Researcher: A phenylalanine on a strand, with two lysines nearby, marks the site on our target, a DUF1433 domain-containing protein from Bacillus.

The target sequence is: MRKRYLFLIIVIILIFFGGYKYREHKNEQKEQVIKDKAEKVAIQYFKEQENLDITVTKFKFTPSDLGSIFVSGHVTTEPTRRILAVVNYKDNYKVESTGLDEEKK

The starting minibinder, 89 residues long, is: SHELQEALDLLAKAVEAAMKDPGRRFKTEKPVDMPAVLKKLLEIVERLKNGEDPDTIKPPEGLTPVELHGLIEFLVDRYAVKKAAAANQ

Predicted complex (target, then binder):
């Protein structure tokens, strides 16, 4: 019961204040390795599963215990056609979930 | 707080925009009733804006924590980009 309350509040805070939490400079190189690999996996996923070329524009880590990174961007030729991949970098970079806007006319 | 109210307002607008624009897909491990999820998210946001105790509010059913977080991130990103595009018309 309290985990549901904390879950909702944490999700809202992370979405709207996600960069606000104090971060030390440690592990920036490890984060960049994770970002690079997650980017490659997301690009491959959308090419293979959707036949789309994407441009990645943003990364957001979930809380460390969740082990995932959000890879956000757009279809390369359609900047308003948003994509997101949820990549579990602690489980062989498995793509757990995706968001994709449909093609505009 | 002021920041929380602004965040809740943005999320409500992002969810409302998604409810009016059926041309999105969010893939999850288990199939979910996305219209029902969006309706529940909007209800949750409005209740939180009205000062209801978060401990009394159930999350949307059918999503893992990371999936819910990813959905909210996706909807807010969509809304921000579409809003900016409309402003440039």
């Amino acid at each position: 019961m309290r985990k549901r309350y904390l879950f909702l509040i944490i999700v809202i805070i992370l979405i709207f204040f996600g960069g606000y939490k104090y971060r030390e400079h440690k592990n920036e190189q490890k984060e960049q390795v994770i970002k690079d690999k997650a980017e490659k996996v997301a690009i491959q996923y959308f090419k293979e599963q959707e036949n789309l070329d994407i441009t990645v524009t943003k990364f957001k880590f979930t809380p460390s215990d969740l082990g995932s990174i959000f890879v956000s961007g757009h279809v390369t030729t359609e900047p308003t056609r948003r994509i997101l991949a949820v990549v579990n970098y602690k489980d062989n970079y498995k793509v757990e979930s995706t968001g994709l806007d449909e093609e505009k006319k | 707080s002021h920041e929380l109210q602004e965040a809740l307002d943005l999320l409500a607008k992002a969810v409302e925009a998604a409810m009016k624009d059926p041309g999105r897909r969010f893939k999850t491990e288990k199939p979910v009733d996305m219209p029902a999820v969006l309706k529940k998210l909007l209800e949750i946001v409005e209740r939180l804006k009205n000062g209801e105790d978060p401990d009394t509010i159930k999350p949307p059913e059918g999503l893992t924590p990371v999936e819910l977080h990813g959905l909210i991130e996706f909807l807010v990103d969509r809304y921000a980009v579409k809003k900016a595009a409309a402003a440039n018309q």

How should we read the comparisons?

Modeller: Every structure and outcome here is computed, not measured. Each step alters the binder and is compared with the reference, meaning the best design so far.

Researcher: What comes of changing isoleucine 57 to methionine?

Modeller: It scores level with the starting design, which remains the reference. This loop isoleucine only grazes the target's Leu8, while methionine rests against Leu6 on the same helix. One hydrophobic contact seems to serve as well as the other.

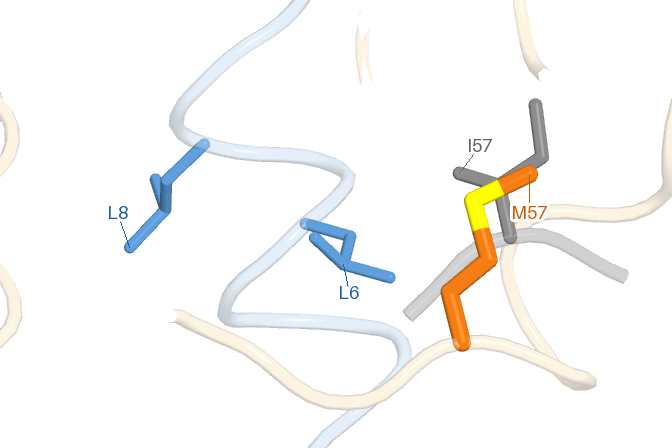
Isoleucine 57 to methionine near target Leu6 and Leu8, with the old side chain gray, the new one orange and target residues blue. Throughout, dashed lines are the polar contacts of just the one model drawn; the discussion ignores those that don't recur across predictions.

Researcher: And proline 65 to alanine?

Modeller: The result is about even, so the reference stands. Alanine, in the binder's third helix, gives up proline's contact with target Phe7, while binder Val66 picks up target Leu66. The loss and gain may cancel.

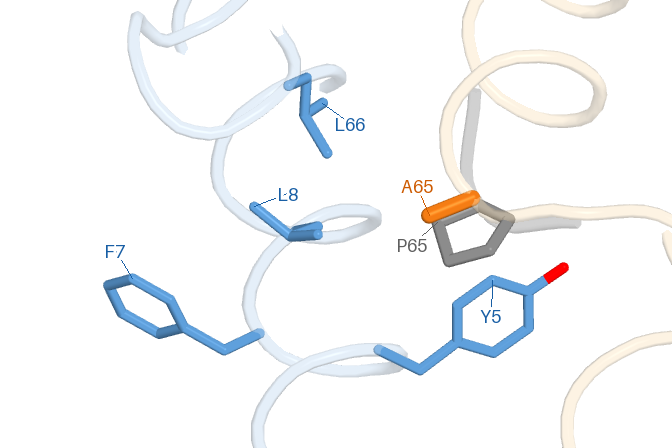
Proline 65 to alanine, with target Tyr5, Phe7, Leu8 and Leu66.

Researcher: What about proline 54 to phenylalanine together with lysine 58 to glutamine?

Modeller: The pair scores alongside the reference, and neither is kept. Loop position 54 trades the target's Ile9 for Ile10, an equally greasy partner. Position 58 stays peripheral, brushing target Arg4 as lysine and target Arg2 and Leu6 as glutamine.

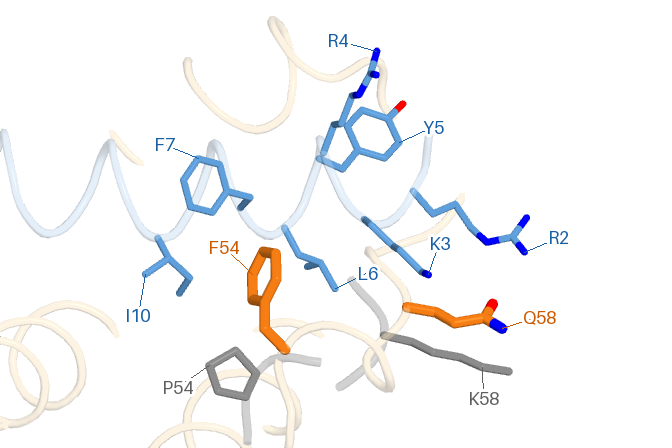
Proline 54 to phenylalanine and lysine 58 to glutamine, with target Arg2, Arg4, Leu6 and Ile10.

Researcher: How does proline 65 to glutamate fare?

Modeller: It scores above the reference and replaces it. Glutamate keeps the contact with target Phe7 and also reaches target Leu66. Elsewhere, binder Glu6 and Leu8 settle against target Phe16 and Ile12, and binder Asp77 gains a salt bridge to target Lys58. Since alanine made no difference, the benefit probably comes from glutamate's reach or charge, beyond simply removing proline.

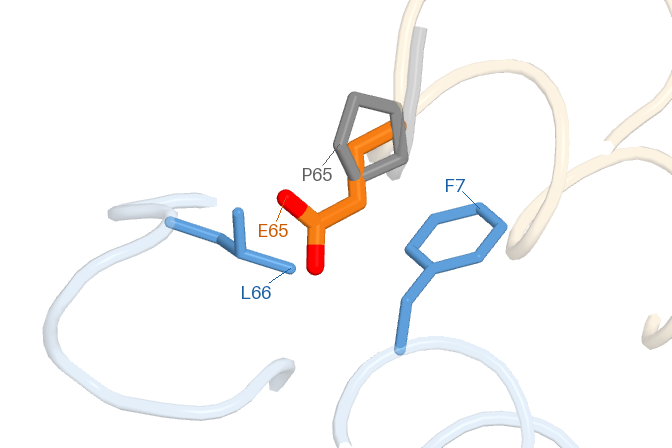
Proline 65 to glutamate beside target Phe7 and Leu66.

Researcher: What happens with proline 59 to lysine?

Modeller: That scores much the same and is set aside. The loop proline lies against target Phe7, whereas lysine finds no lasting partner. Binder Lys82 also comes near the like-charged target Lys104, with no evident net cost.

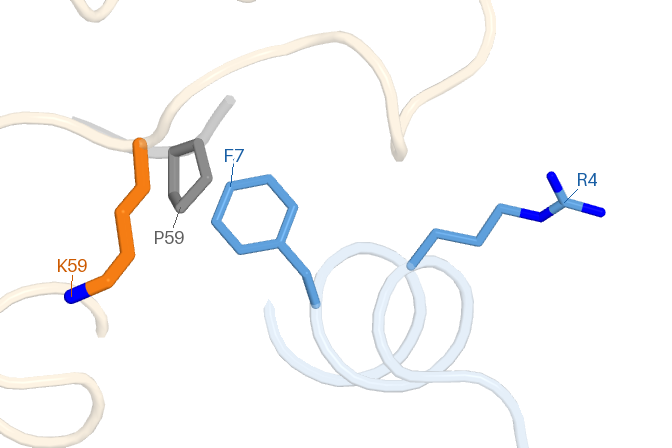
Proline 59 to lysine, with target Arg4 and Phe7.

Researcher: And phenylalanine 74 to leucine?

Modeller: The variant scores far below the reference, so phenylalanine stays. From the third helix, its ring lies across the target's Arg82, Ile83, Leu84, Gly99 and Leu100. With leucine, the binder cannot be placed reliably. Glycine leaves the strand surface open, and a broad, flat ring probably covers it better than a smaller, branched side chain.

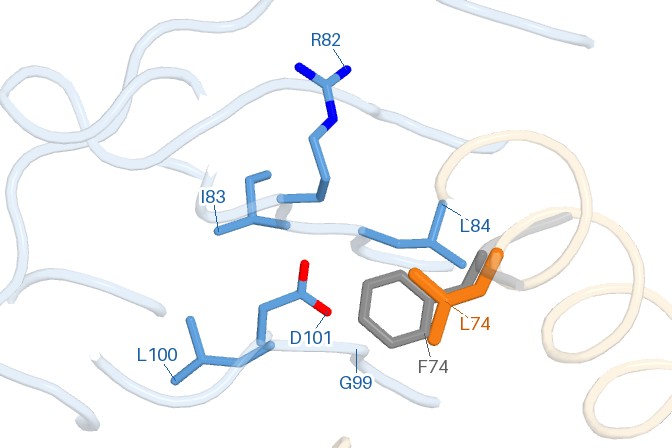
Phenylalanine 74 to leucine among target Arg82, Ile83, Leu84, Gly99 and Leu100.

Researcher: What does arginine 25 to tyrosine do?

Modeller: Tyrosine scores far below arginine and is dropped. In the binder's strand, Arg25 forms salt bridges with target Glu50 and Glu102, and its backbone hydrogen bonds to that of target Leu100. The variant has no dependable bound arrangement, plausibly because a neutral ring cannot complement those acids.

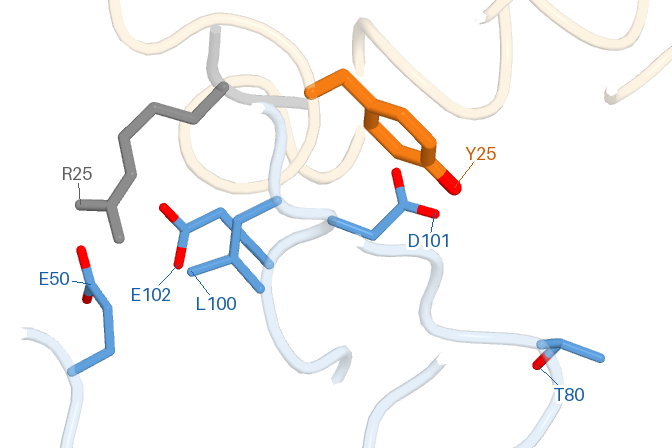
Arginine 25 to tyrosine, laid onto the reference pose, with target Glu50, Leu100 and Glu102.

Researcher: How about phenylalanine 26 to serine?

Modeller: It scores far below the reference, which is retained. This strand phenylalanine covers the target's Ser97, Thr98 and Gly99. Small, polar serine presumably leaves that stretch bare, though the modelled complex is too uncertain to show its contacts.

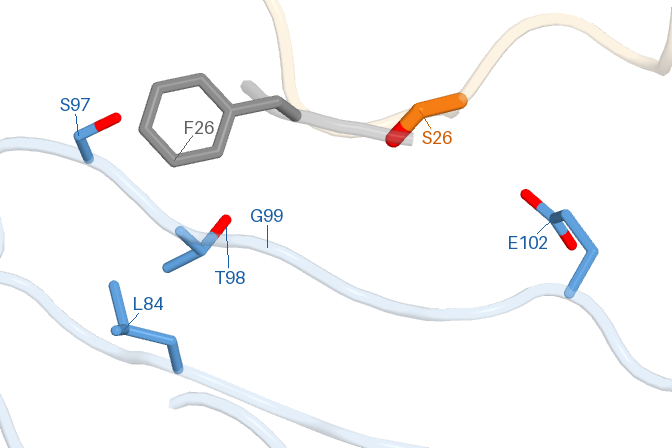
Phenylalanine 26 to serine, laid onto the reference pose, with target Ser97, Thr98 and Gly99.

Researcher: What follows from glutamate 73 to glutamine?

Modeller: This step scores below the reference and is not kept. Glutamate, in the third helix, forms salt bridges with target Lys58 and Lys60 while lying against target Phe70 and Leu84. Glutamine keeps those hydrophobic contacts but replaces the bridges with a hydrogen bond to Lys60. The binder shifts, its Asp77 gaining a hydrogen bond to target Ser72 and its first helix losing target Ile12 and Phe16. The side chains are similar in shape, so charge is the likely difference.

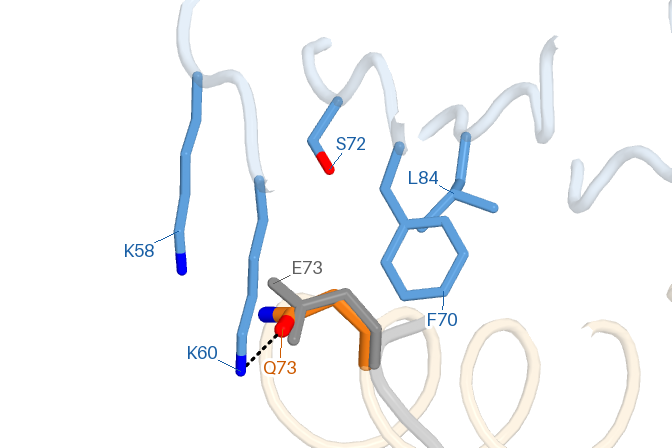
Glutamate 73 to glutamine, with target Lys58, Lys60, Phe70 and Leu84.

Researcher: And aspartate 21 to tyrosine?

Modeller: It scores neither above nor below, leaving the reference in place. Neither side chain engages the target steadily from this loop. Binder Arg24 gains a salt bridge to target Asp101, perhaps offsetting the first helix's lost contacts with target Ile12 and Phe16.

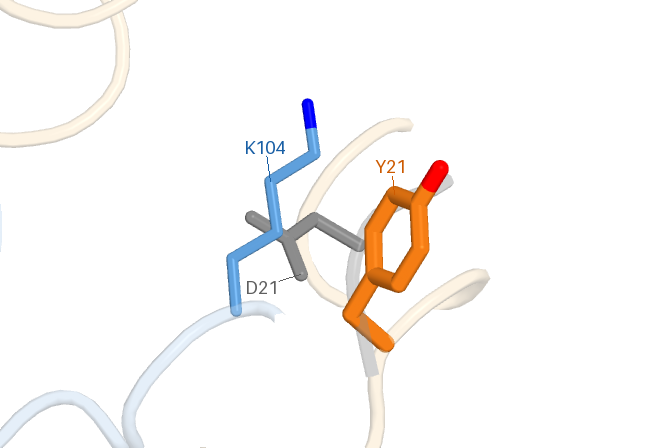
Aspartate 21 to tyrosine, with target Lys104.

Researcher: Where does phenylalanine 74 to threonine land?

Modeller: Far below the reference, so it is discarded. The ring's contacts around target Leu84 and Gly99 give way to a complex with no trustworthy placement. Threonine is smaller and more polar than leucine, and both results suggest a need for aromatic breadth.

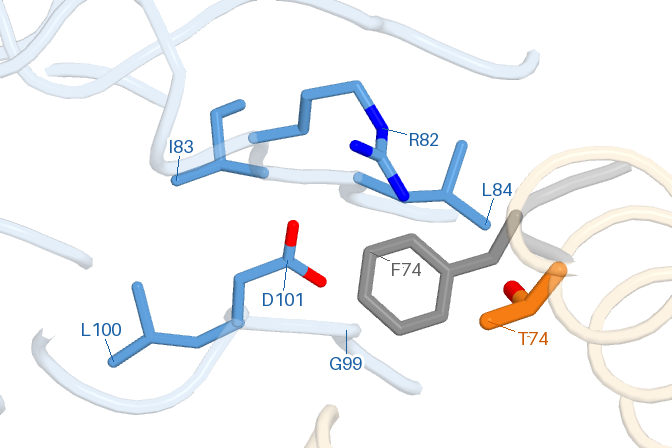
Phenylalanine 74 to threonine among target Arg82, Leu84, Gly99 and Leu100.

Researcher: What about proline 59 to methionine?

Modeller: Methionine scores far below proline, which stays. The contact moves from target Phe7 to Leu6, the binder shifts, and its first helix parts from target Ile12 and Phe16. Yet lysine is tolerated here, and the tyrosine 21 variant loses the same helix contacts harmlessly, so the contacts do not fully explain the drop.

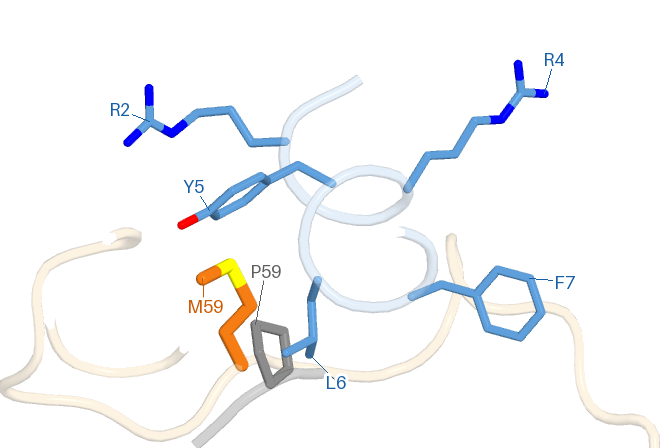
Proline 59 to methionine, with target Arg4, Tyr5, Leu6 and Phe7.

Researcher: How do histidine 69 to leucine and valine 81 to alanine do together?

Modeller: They score above the reference, and both carry forward. In the third helix, histidine touches target Val11, Leu14 and Phe70, and leucine retains Phe70. Further along, alanine keeps valine's contact with target Arg82 but loses Thr80. Leucine may suit the hydrophobic surroundings, and both new residues favor helices, but neither substitution can be credited alone.

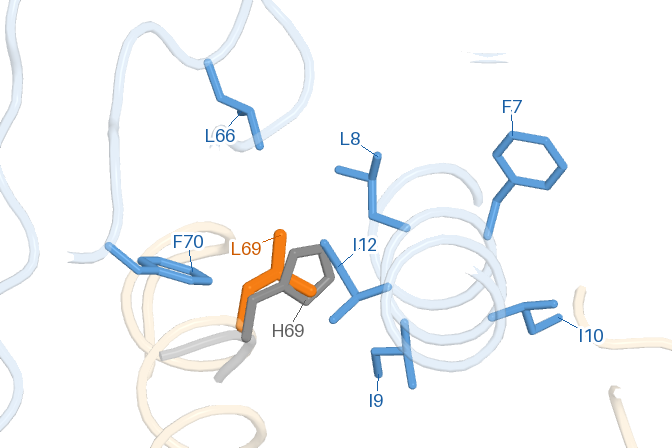
Histidine 69 to leucine, with target Leu8, Ile12, Leu66 and Phe70.

Researcher: And glycine 23 to asparagine?

Modeller: The two score about equally, so glycine remains. Both make a backbone hydrogen bond from this loop to target Glu102. Asparagine also leans on that residue and bonds to the backbone of target Glu103, without a predicted advantage.

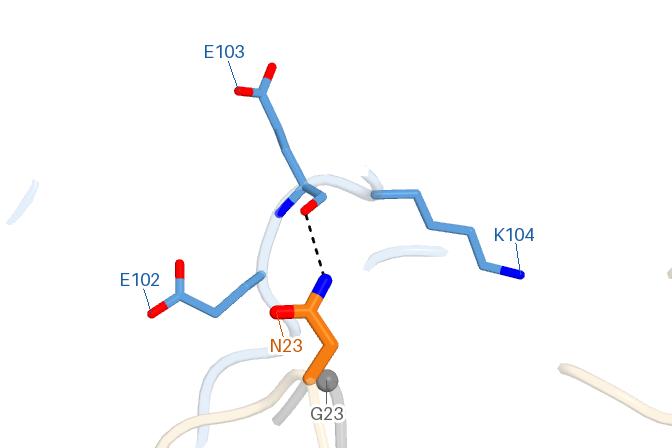
Glycine 23 to asparagine beside target Glu102, Glu103 and Lys104.

Researcher: What comes of arginine 24 to phenylalanine?

Modeller: Scoring above the reference, this variant takes its place. Either side chain at this strand position only skims target Leu100, Asp101 and Glu102, so the contacts offer no explanation. Phenylalanine's preference for strands might steady the binder's own structure.

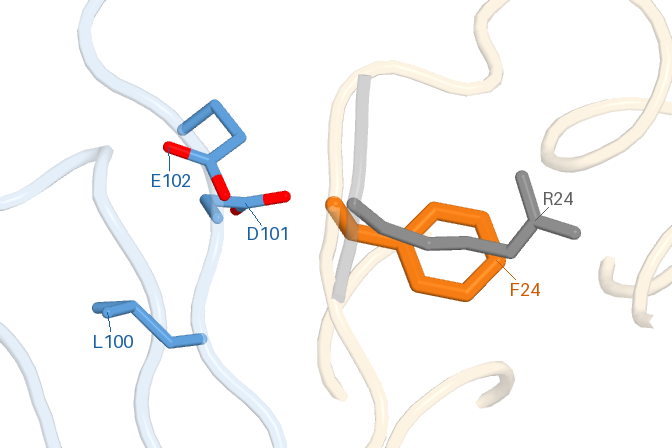
Arginine 24 to phenylalanine, with target Leu100, Asp101 and Glu102.

Researcher: How does leucine 68 to methionine compare?

Modeller: It scores on a par with the reference and is not adopted. This third-helix position exchanges target Ile9 for Tyr5, apparently a comparable contact on the same target helix.

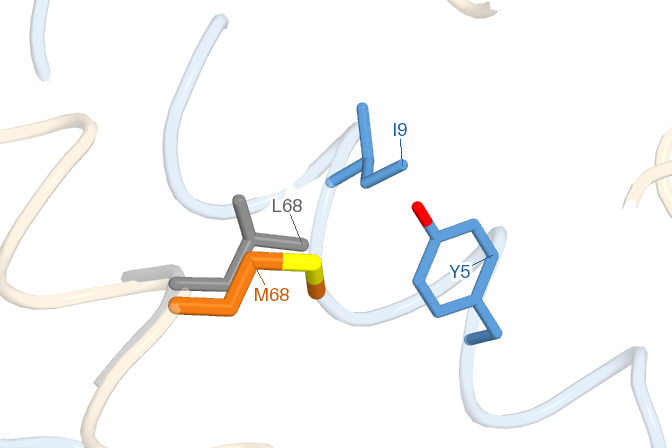
Leucine 68 to methionine near target Tyr5 and Ile9.

Researcher: And glycine 70 to alanine?

Modeller: It roughly ties, and the reference holds. Glycine in the third helix scarcely reaches target Phe70, Leu84 and Val86, while alanine's methyl meets Phe70. Binder Asp55 moves from target Lys3 to Leu6, and binder Leu11 and Phe26 lose target Ile13 and Ser97, possibly balancing the gain.

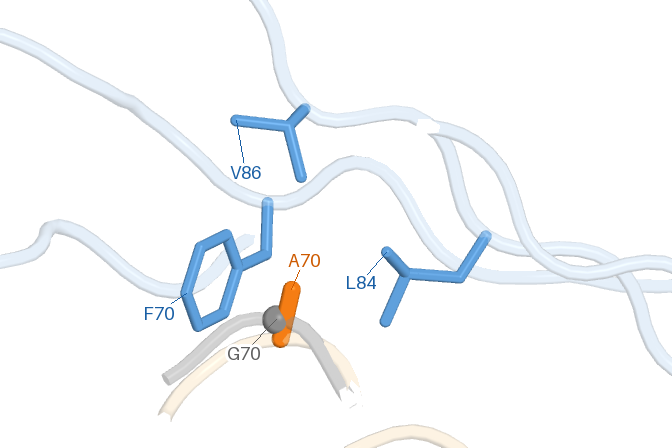
Glycine 70 to alanine, with target Phe70, Leu84 and Val86.

Researcher: Which design comes out best overall?

Modeller: The one combining proline 65 to glutamate, histidine 69 to leucine, valine 81 to alanine and arginine 24 to phenylalanine. It scores far above the start, and its interface is predicted with confidence.

Its sequence is: SHELQEALDLLAKAVEAAMKDPGFRFKTEKPVDMPAVLKKLLEIVERLKNGEDPDTIKPPEGLTEVELLGLIEFLVDRYAAKKAAAANQ

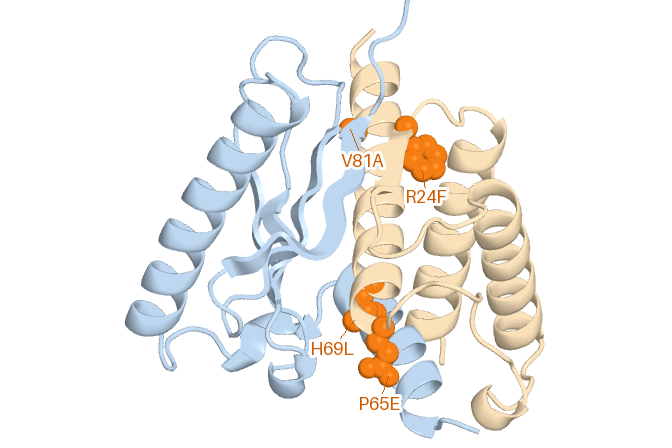
The whole final complex, with the target pale blue, the binder pale orange and side chains that differ from the start as orange spheres.

Researcher: So what does this target want from a binder?

Modeller: The predictions favor aromatic rings at binder positions 26 and 74, covering the target's strands around Gly99. They also favor matched charges, with binder Arg25 facing target Glu50 and Glu102, and binder Glu73 facing target Lys58 and Lys60. Backbone hydrogen bonds pair the binder's strand with the target's, while binder Asp77 and Arg78 add salt bridges whose importance is untested.

Around that core, they favor phenylalanine at binder position 24, leucine at 69 together with alanine at 81, and glutamate at 65, which pairs with target Arg4 in the final model. They disfavor shrinking the rings at 26 or 74, neutralizing 25 or 73, and placing methionine at 59. The other loop substitutions, and swaps of one hydrophobic contact for another, bring little predicted change in binding.